User: The target is bacterial 5-hydroxyisourate hydrolase: MGKLTTHVLDTANGKPGTNIIISLYQRTDSGSTLIKSTTTNHDGRTDEPLLEGQSLTAGKYELVFETAQYFRAIGVEVDEIPFLDDVVIRFGLNNTEQHYHVPLLVSPYSFSTYRGS

The starting nanobody, numbered sequentially along its chain, is: QVQLQESGGGLVQAGGSLRLSCTTSGRGYIYLRLSWFRQAPGEEREFVGAIQYESGSSYYADSVKGRFTISRDNAKNTFYLQMNSLKTEDTAVYYCAAVAVDEDDLDDMRMYWGQGTQVTVSS

Co-folded model of the target and the binder:
């Protein structure tokens, strides 16, 4: 069965991105619909896949990572209006039998992602 | 496993320069970011600078901006920290680090660390 997963590394501090709020949306013609909201665990992962089995459907999706809130919470100094606020990754899922991994490497001033598996 | 080995640490007078090297090894890995951190006695490890593996773009902590430069030599699997205009507060153990993923397990992104090399800046 296919699934959607993520993993956050805090590259500014060299550690997993822990307790980061993540929201998954499905994008439609009329806008975005929230599917689930969760937080990262101590390893920077989610305890359960974001989607798996029957809930993994083909379509356009969006992940929102509340990264500025994270950096503030751990005491990193960011501007009142942070350079990177929420980080948003838009992607597509096609094969519902496939594992999709959408990780985030993030600092206050830079981020990157890649498609895993 | 990814293995990182620093070299080039030592004693240098304030105002001087020093270049650290970090050699990476390990087959079947995709590298995403290469970084330098440092730790003075009794302090938390602090970020020094990083280079994005794919683009070569670099960025630095404010405390070292303009004085330190990261570069790499892909043919030698080595990246460098050039430290100029050194100050006594730069005294620390310097660690190289890499964010990498195993080509056979693309959802297991990890940070790998070197053993550290001592830099001592005397007045």
């Amino acid at each position: 069965m296919g699934k959607l997963t993520t993993h956050v590394l805090d590259t500014a501090n060299g550690k997993p991105g822990t307790n980061i709020i993540i929201s998954l949306y499905q994008r439609t013609d009329s806008g975005s619909t929230l599917i689930k909201s969760t937080t990262t665990n101590h390893d920077g992962r989610t305890d359960e896949p974001l989607l798996e089995g029957q809930s993994l459907t083909a379509g356009k999706y969006e992940l929102v990572f509340e990264t500025a809130q994270y950096f503030r919470a751990i005491g990193v100094e960011v501007d009142e209006i942070p350079f990177l606020d929420d980080v948003v990754i838009r992607f597509g899922l096609n094969n519902t039998e496939q594992h999709y991994h959408v990780p985030l490497l993030v600092s206050p001033y830079s981020f990157s992602t890649y498609r895993g598996s | 496993q990814v293995q990182l080995q620093e070299s080039g640490g030592g004693l240098v007078q304030a105002g001087g320069s020093l270049r650290l090297s970090c050699t990476t090894s390990g087959r079947g890995y995709i590298y995403l970011r290469l970084s330098w951190f440092r730790q003075a006695p009794g302090e938390e490890r602090e970020f020094v600078g990083a280079i994005q593996y794919e683009s070569g773009s670099s960025y630095y902590a404010d405390s070292v901006k303009g004085r330190f430069t990261i570069s790499r030599d892909n043919a030698k699997n080595t990246f460098y920290l050039q430290m100029n205009s050194l100050k006594t507060e730069d005294t620390a153990v310097y660690y190289c680090a890499a964010v990498a993923v195993d080509e056979d397990d693309l959802d297991d992104m990890r940070m790998y660390w070197g053993q550290g090399t001592q830099v001592t800046v005397s007045s």

Reply: All structures and binding effects discussed here are computed rather than measured.

User: I'm thinking about Arg33Leu in the binder's CDR1. Is it worth it?

Reply: Probably, yes. A large gain in binding is predicted, and this becomes the baseline. Arginine hydrogen-bonds to the target's Thr11 and rests against it, while leucine keeps only the packing. The inference is that a compact, nonpolar side chain suits this spot better than a long, charged one, even at the cost of a hydrogen bond.

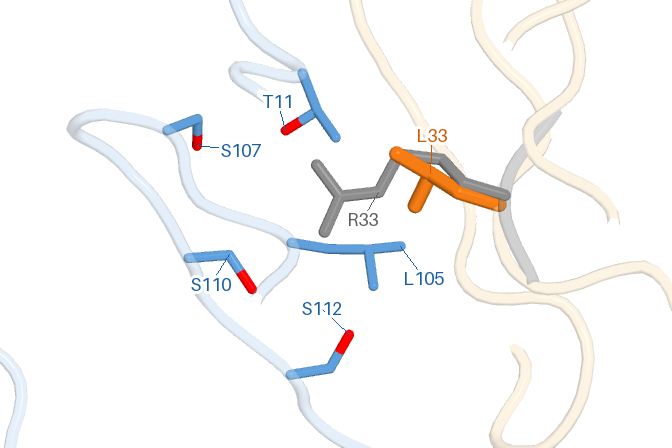
Arg33Leu, with the old side chain in gray, the new one in orange, and target residues including Thr11 and Leu105 in blue. The close-ups each come from a single predicted structure, whose polar contacts are dashed; the text goes by what most predictions agree on, which may be fewer bonds.

User: Gln52Tyr in CDR2: keep or toss, binding-wise?

Reply: Keep; predicted binding improves, so Tyr52 joins the baseline. Both residues hydrogen-bond to the target's Ser110, and tyrosine also lies against Ser110 and Ser112. This strand of the target may prefer a less flexible partner than glutamine.

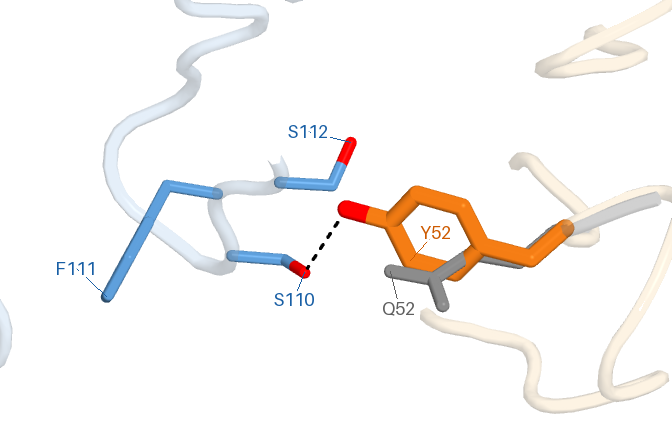
Gln52Tyr beside the target's Ser110, Phe111 and Ser112.

User: Is the Tyr52Arg version a better binder than the baseline?

Reply: No, it is predicted to be a poorer binder, and Tyr52 stays. Arginine retains the hydrogen bond to the target's Ser110 but loses the ring's contact with both serines. Like glutamine, it is long and flexible, and that bond alone apparently cannot make such a side chain a good fit.

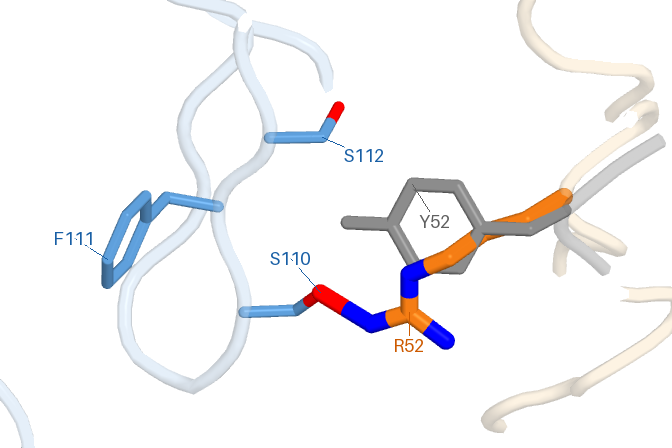
Tyr52Arg beside the target's Ser110, Phe111 and Ser112.

User: How does Val101Ile, in CDR3, compare with the baseline in affinity?

Reply: It matches the baseline closely in predicted affinity, so Val101 remains. Valine only grazes the target's Tyr114, whereas the larger isoleucine settles against it. Meanwhile, the binder's Met109 loses contact with the target's Leu9, so the two changes may cancel.

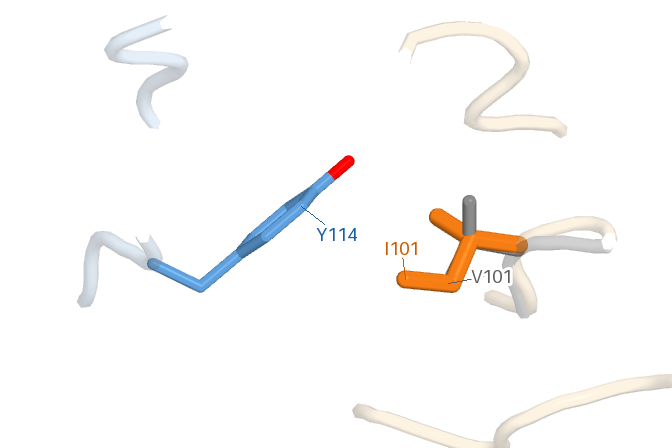
Val101Ile near the target's Tyr114.

User: In which direction does Tyr31Phe, in CDR1, push binding?

Reply: Nowhere; computed binding stays about level, and Tyr31 is retained. Neither ring makes a lasting contact with the target, which probably explains why removing the hydroxyl matters so little.

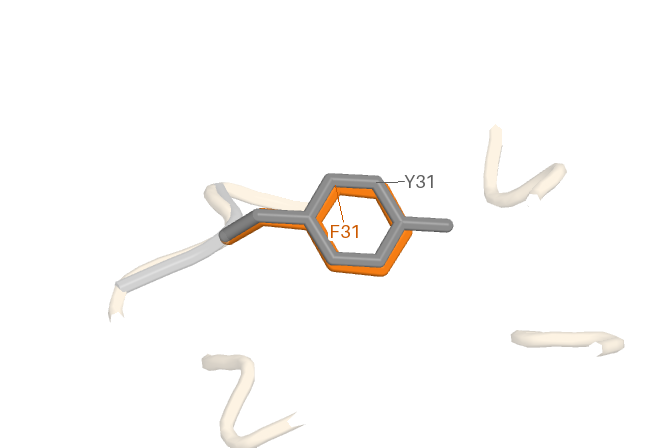
Tyr31Phe, with no target residue near enough to be drawn.

User: Is Leu32Phe, next door in CDR1, worth making?

Reply: Probably not; binding is predicted to fall, so Leu32 stays. Both side chains sit against the target's Leu105 and Tyr114, and the contacts alone don't explain the drop. A bulkier, flat ring may fit this hydrophobic patch less comfortably than branched leucine.

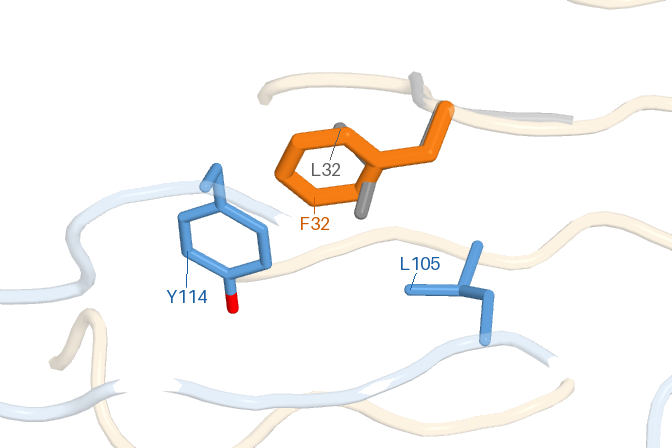
Leu32Phe with the target's Leu105 and Tyr114.

User: Tyr59Phe in CDR2: keep or toss?

Reply: Either. Predicted binding is essentially unaffected, and the baseline keeps Tyr59. Phenylalanine leans on the target's Tyr109 and Ser110 just as tyrosine does, suggesting that the ring matters more than its hydroxyl.

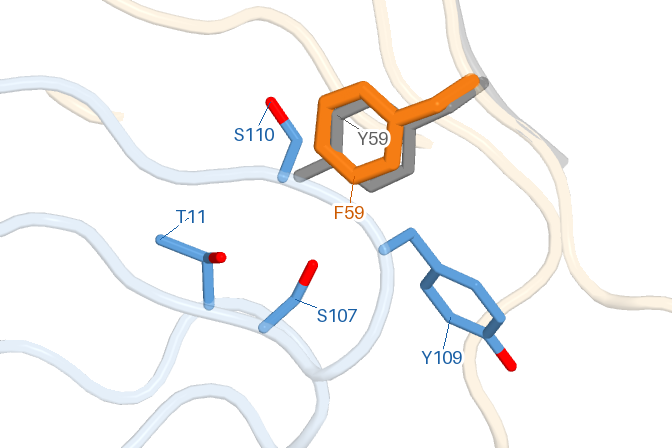
Tyr59Phe among the target's Thr11, Ser107, Tyr109 and Ser110.

User: Does Tyr52Asn make a better binder than the baseline?

Reply: No, they're predicted to be on par, so Tyr52 carries on. Asparagine gives up the hydrogen bond and packing at the target's Ser110 and merely brushes Ser112, so the contacts don't account for the tie. Since tyrosine and asparagine both fare better than glutamine and arginine, avoiding a long, flexible side chain may count for more here than any one contact.

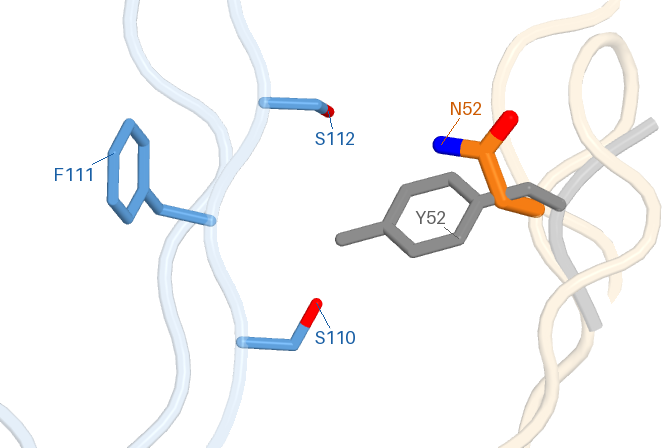
Tyr52Asn beside the target's Ser110, Phe111 and Ser112.

User: How does the affinity of the CDR3 variant Met109Tyr compare with the baseline's?

Reply: It falls far short in the predictions, and Met109 stays. Methionine nestles among the target's His7, Leu9, Leu105 and Tyr114. Tyrosine touches all four plus Pro103, hydrogen-bonds to the backbone of Leu9, and bonds to Tyr114 through its own backbone.

Other contacts shift too. The binder's Leu106 loses its backbone hydrogen bond to the target's Tyr114 and its contact with Gly116, pairing backbone to backbone with Ser117 instead. The binder's Asp108 gains a hydrogen bond and packing with the target's His7, while the binder's Tyr59 loses its packing against the target's Ser110. A plausible reading is that the rigid, polar-tipped ring forces a rearrangement that costs more than the added contacts return.

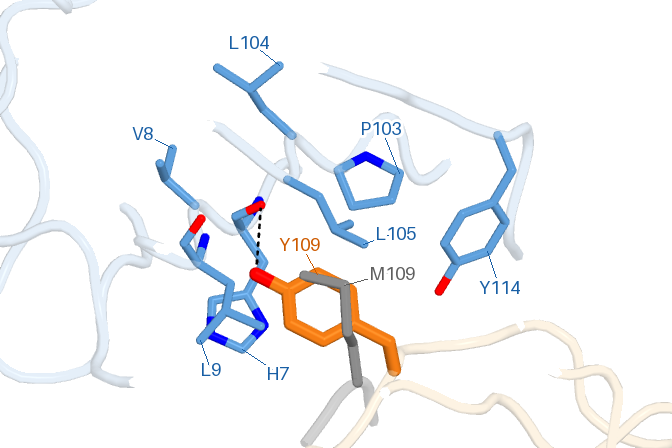
Met109Tyr amid target residues including His7, Leu9, Pro103, Leu105 and Tyr114.

User: Which way does Met109Leu push binding?

Reply: Downward, according to the prediction, so methionine remains. Leucine still meets the target's Leu9 and Tyr114 but no longer reaches His7 or Leu105. Together with the previous round, this suggests that the pocket suits methionine's slender, flexible reach, and that being hydrophobic is not enough.

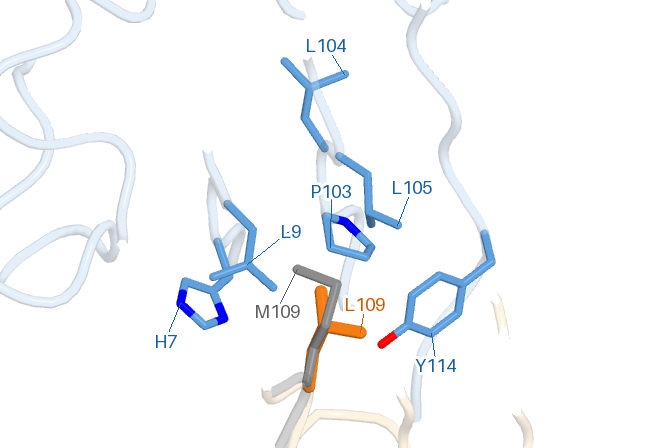
Met109Leu amid target residues including His7, Leu9, Leu105 and Tyr114.

User: I'm considering Asp102Pro in CDR3. Worth it?

Reply: Probably, yes. A gain in binding is predicted, and Pro102 enters the baseline. Neither residue touches the target consistently, so direct contacts offer no explanation. Proline restricts the backbone and may steady CDR3 in its bound shape, though removing a negative charge could also contribute.

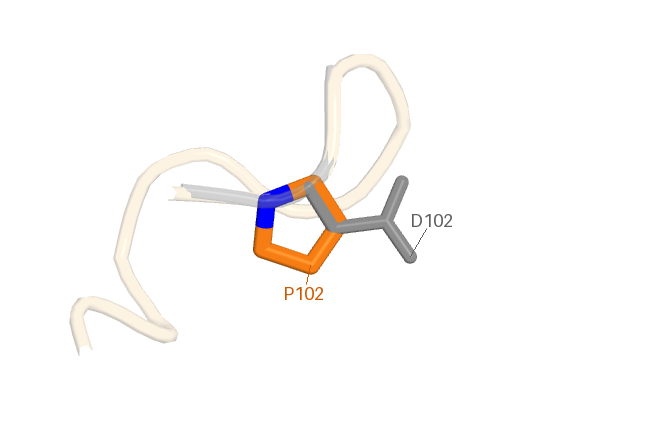
Asp102Pro, with no target residue close enough to appear.

User: Keep or toss Tyr59Val?

Reply: Toss; modelled binding worsens. In the current baseline, Tyr59 hydrogen-bonds to the target's Thr11 as well as lying against Tyr109 and Ser110. Valine holds on to Tyr109 alone, and the binder's Met109 also loses touch with the target's Leu9. Valine seems too small to cover the surface that the ring spans.

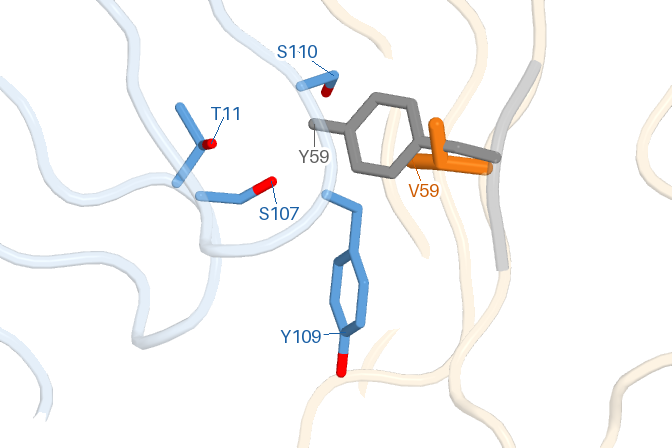
Tyr59Val among the target's Thr11, Ser107, Tyr109 and Ser110.

User: Is the version with Asp108Glu in CDR3 a better binder than the baseline?

Reply: No, they're on par in the predictions, and Asp108 is retained. Aspartate hardly reaches the target's Arg45, while glutamate, one carbon longer, forms a salt bridge with it. The attraction may be offset by the cost of shedding water and immobilizing a longer side chain.

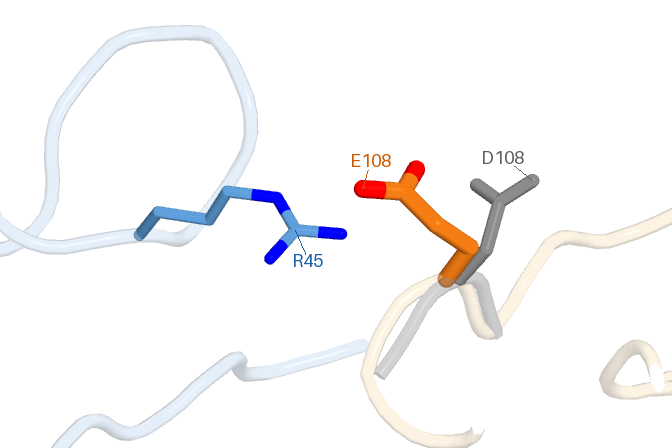
Asp108Glu near the target's Arg45.

User: How does Val99Phe, also in CDR3, measure up to the baseline?

Reply: It falls short in predicted affinity, so Val99 stays. Valine rests on the target's Leu9 and Leu105. Phenylalanine keeps both and adds Thr11, and the binder's Met111 picks up contacts with the target's Leu9 and Lys15. These additions don't explain a loss, but the ring may crowd a space that valine already fills well.

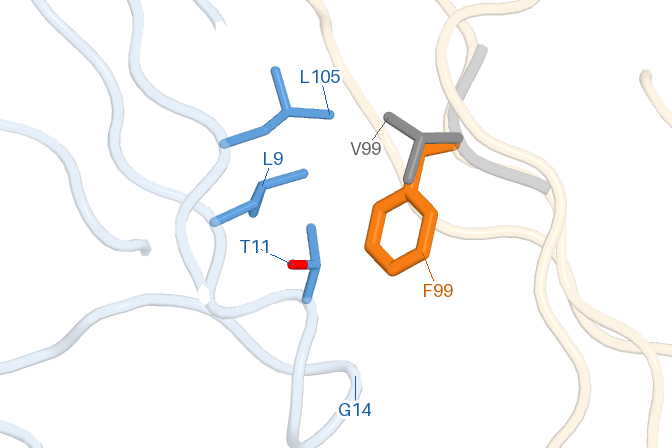
Val99Phe with the target's Leu9, Thr11, Gly14 and Leu105.

User: With Pro102 now in place, in which direction does Tyr59Phe push binding?

Reply: Nowhere; it is expected to stay put, and Tyr59 remains. Phenylalanine keeps the contact with the target's Ser110 but loses the packing against Tyr109 and the hydrogen bond to Thr11. Elsewhere, the binder's own Arg45 gains a hydrogen bond to the backbone of the target's Asn13. The hydroxyl again looks dispensable.

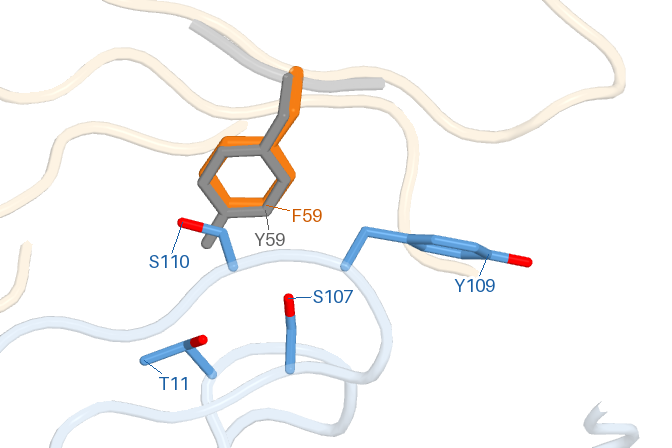
Tyr59Phe with the target's Thr11, Ser107, Tyr109 and Ser110.

User: Would Tyr59His be worth it?

Reply: Probably not; binding is predicted to fall, and the baseline is unchanged. Histidine still touches the target's Tyr109 but loses the Ser110 contact and the Thr11 hydrogen bond. The binder's framework residue Phe47 also parts from the target's Ala12. Both histidine and valine lose Ser110 while phenylalanine keeps it, which suggests that this position needs a larger, six-membered ring.

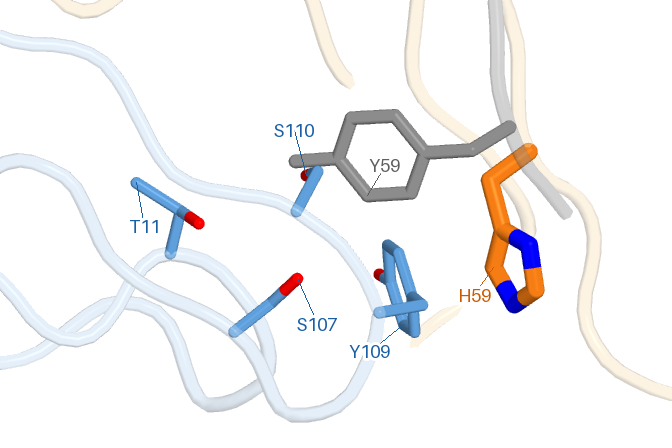
Tyr59His among the target's Thr11, Ser107, Tyr109 and Ser110.

User: Which design comes out best overall?

Reply: The one carrying the replacements Arg33Leu, Gln52Tyr and Asp102Pro. It is predicted to bind far better than the starting nanobody, and its interface is modelled with confidence.

Its sequence is: QVQLQESGGGLVQAGGSLRLSCTTSGRGYIYLLLSWFRQAPGEEREFVGAIYYESGSSYYADSVKGRFTISRDNAKNTFYLQMNSLKTEDTAVYYCAAVAVPEDDLDDMRMYWGQGTQVTVSS

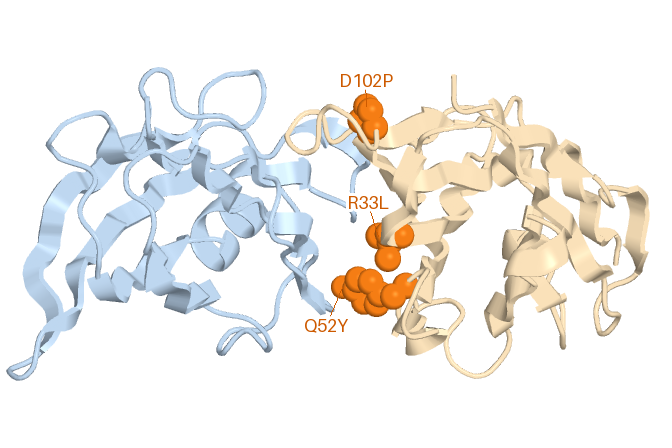
The whole final complex, with the target in pale blue, the binder in pale orange, and side chains that differ from the start as orange spheres.

User: What does this target want from a binder?

Reply: The predictions favor nonpolar side chains of moderate size over the target's Leu9, Thr11, Leu105 and Tyr114. On the binder, that means leucine at 32 and 33, valine at 99, and methionine at 109, which also reaches the target's His7. Around the target's Ser110, they favor tyrosine or phenylalanine at binder position 59 and tyrosine or asparagine at 52. Proline is favored at 102, despite making no lasting contact.

The binder's Leu106 and Asp107 add backbone hydrogen bonds to the target's Tyr114, Arg45 and Gly116. Its Phe37, Phe47, Met111 and Trp113 cover the target's Ala12 to Gly14. No round varies these positions, so their preferences remain open.

The predictions argue against arginine at binder positions 33 and 52, bulky rings at 32, 99 and especially 109, leucine at 109, and valine or histidine at 59. Extra contacts, even a salt bridge, do not by themselves improve predicted binding.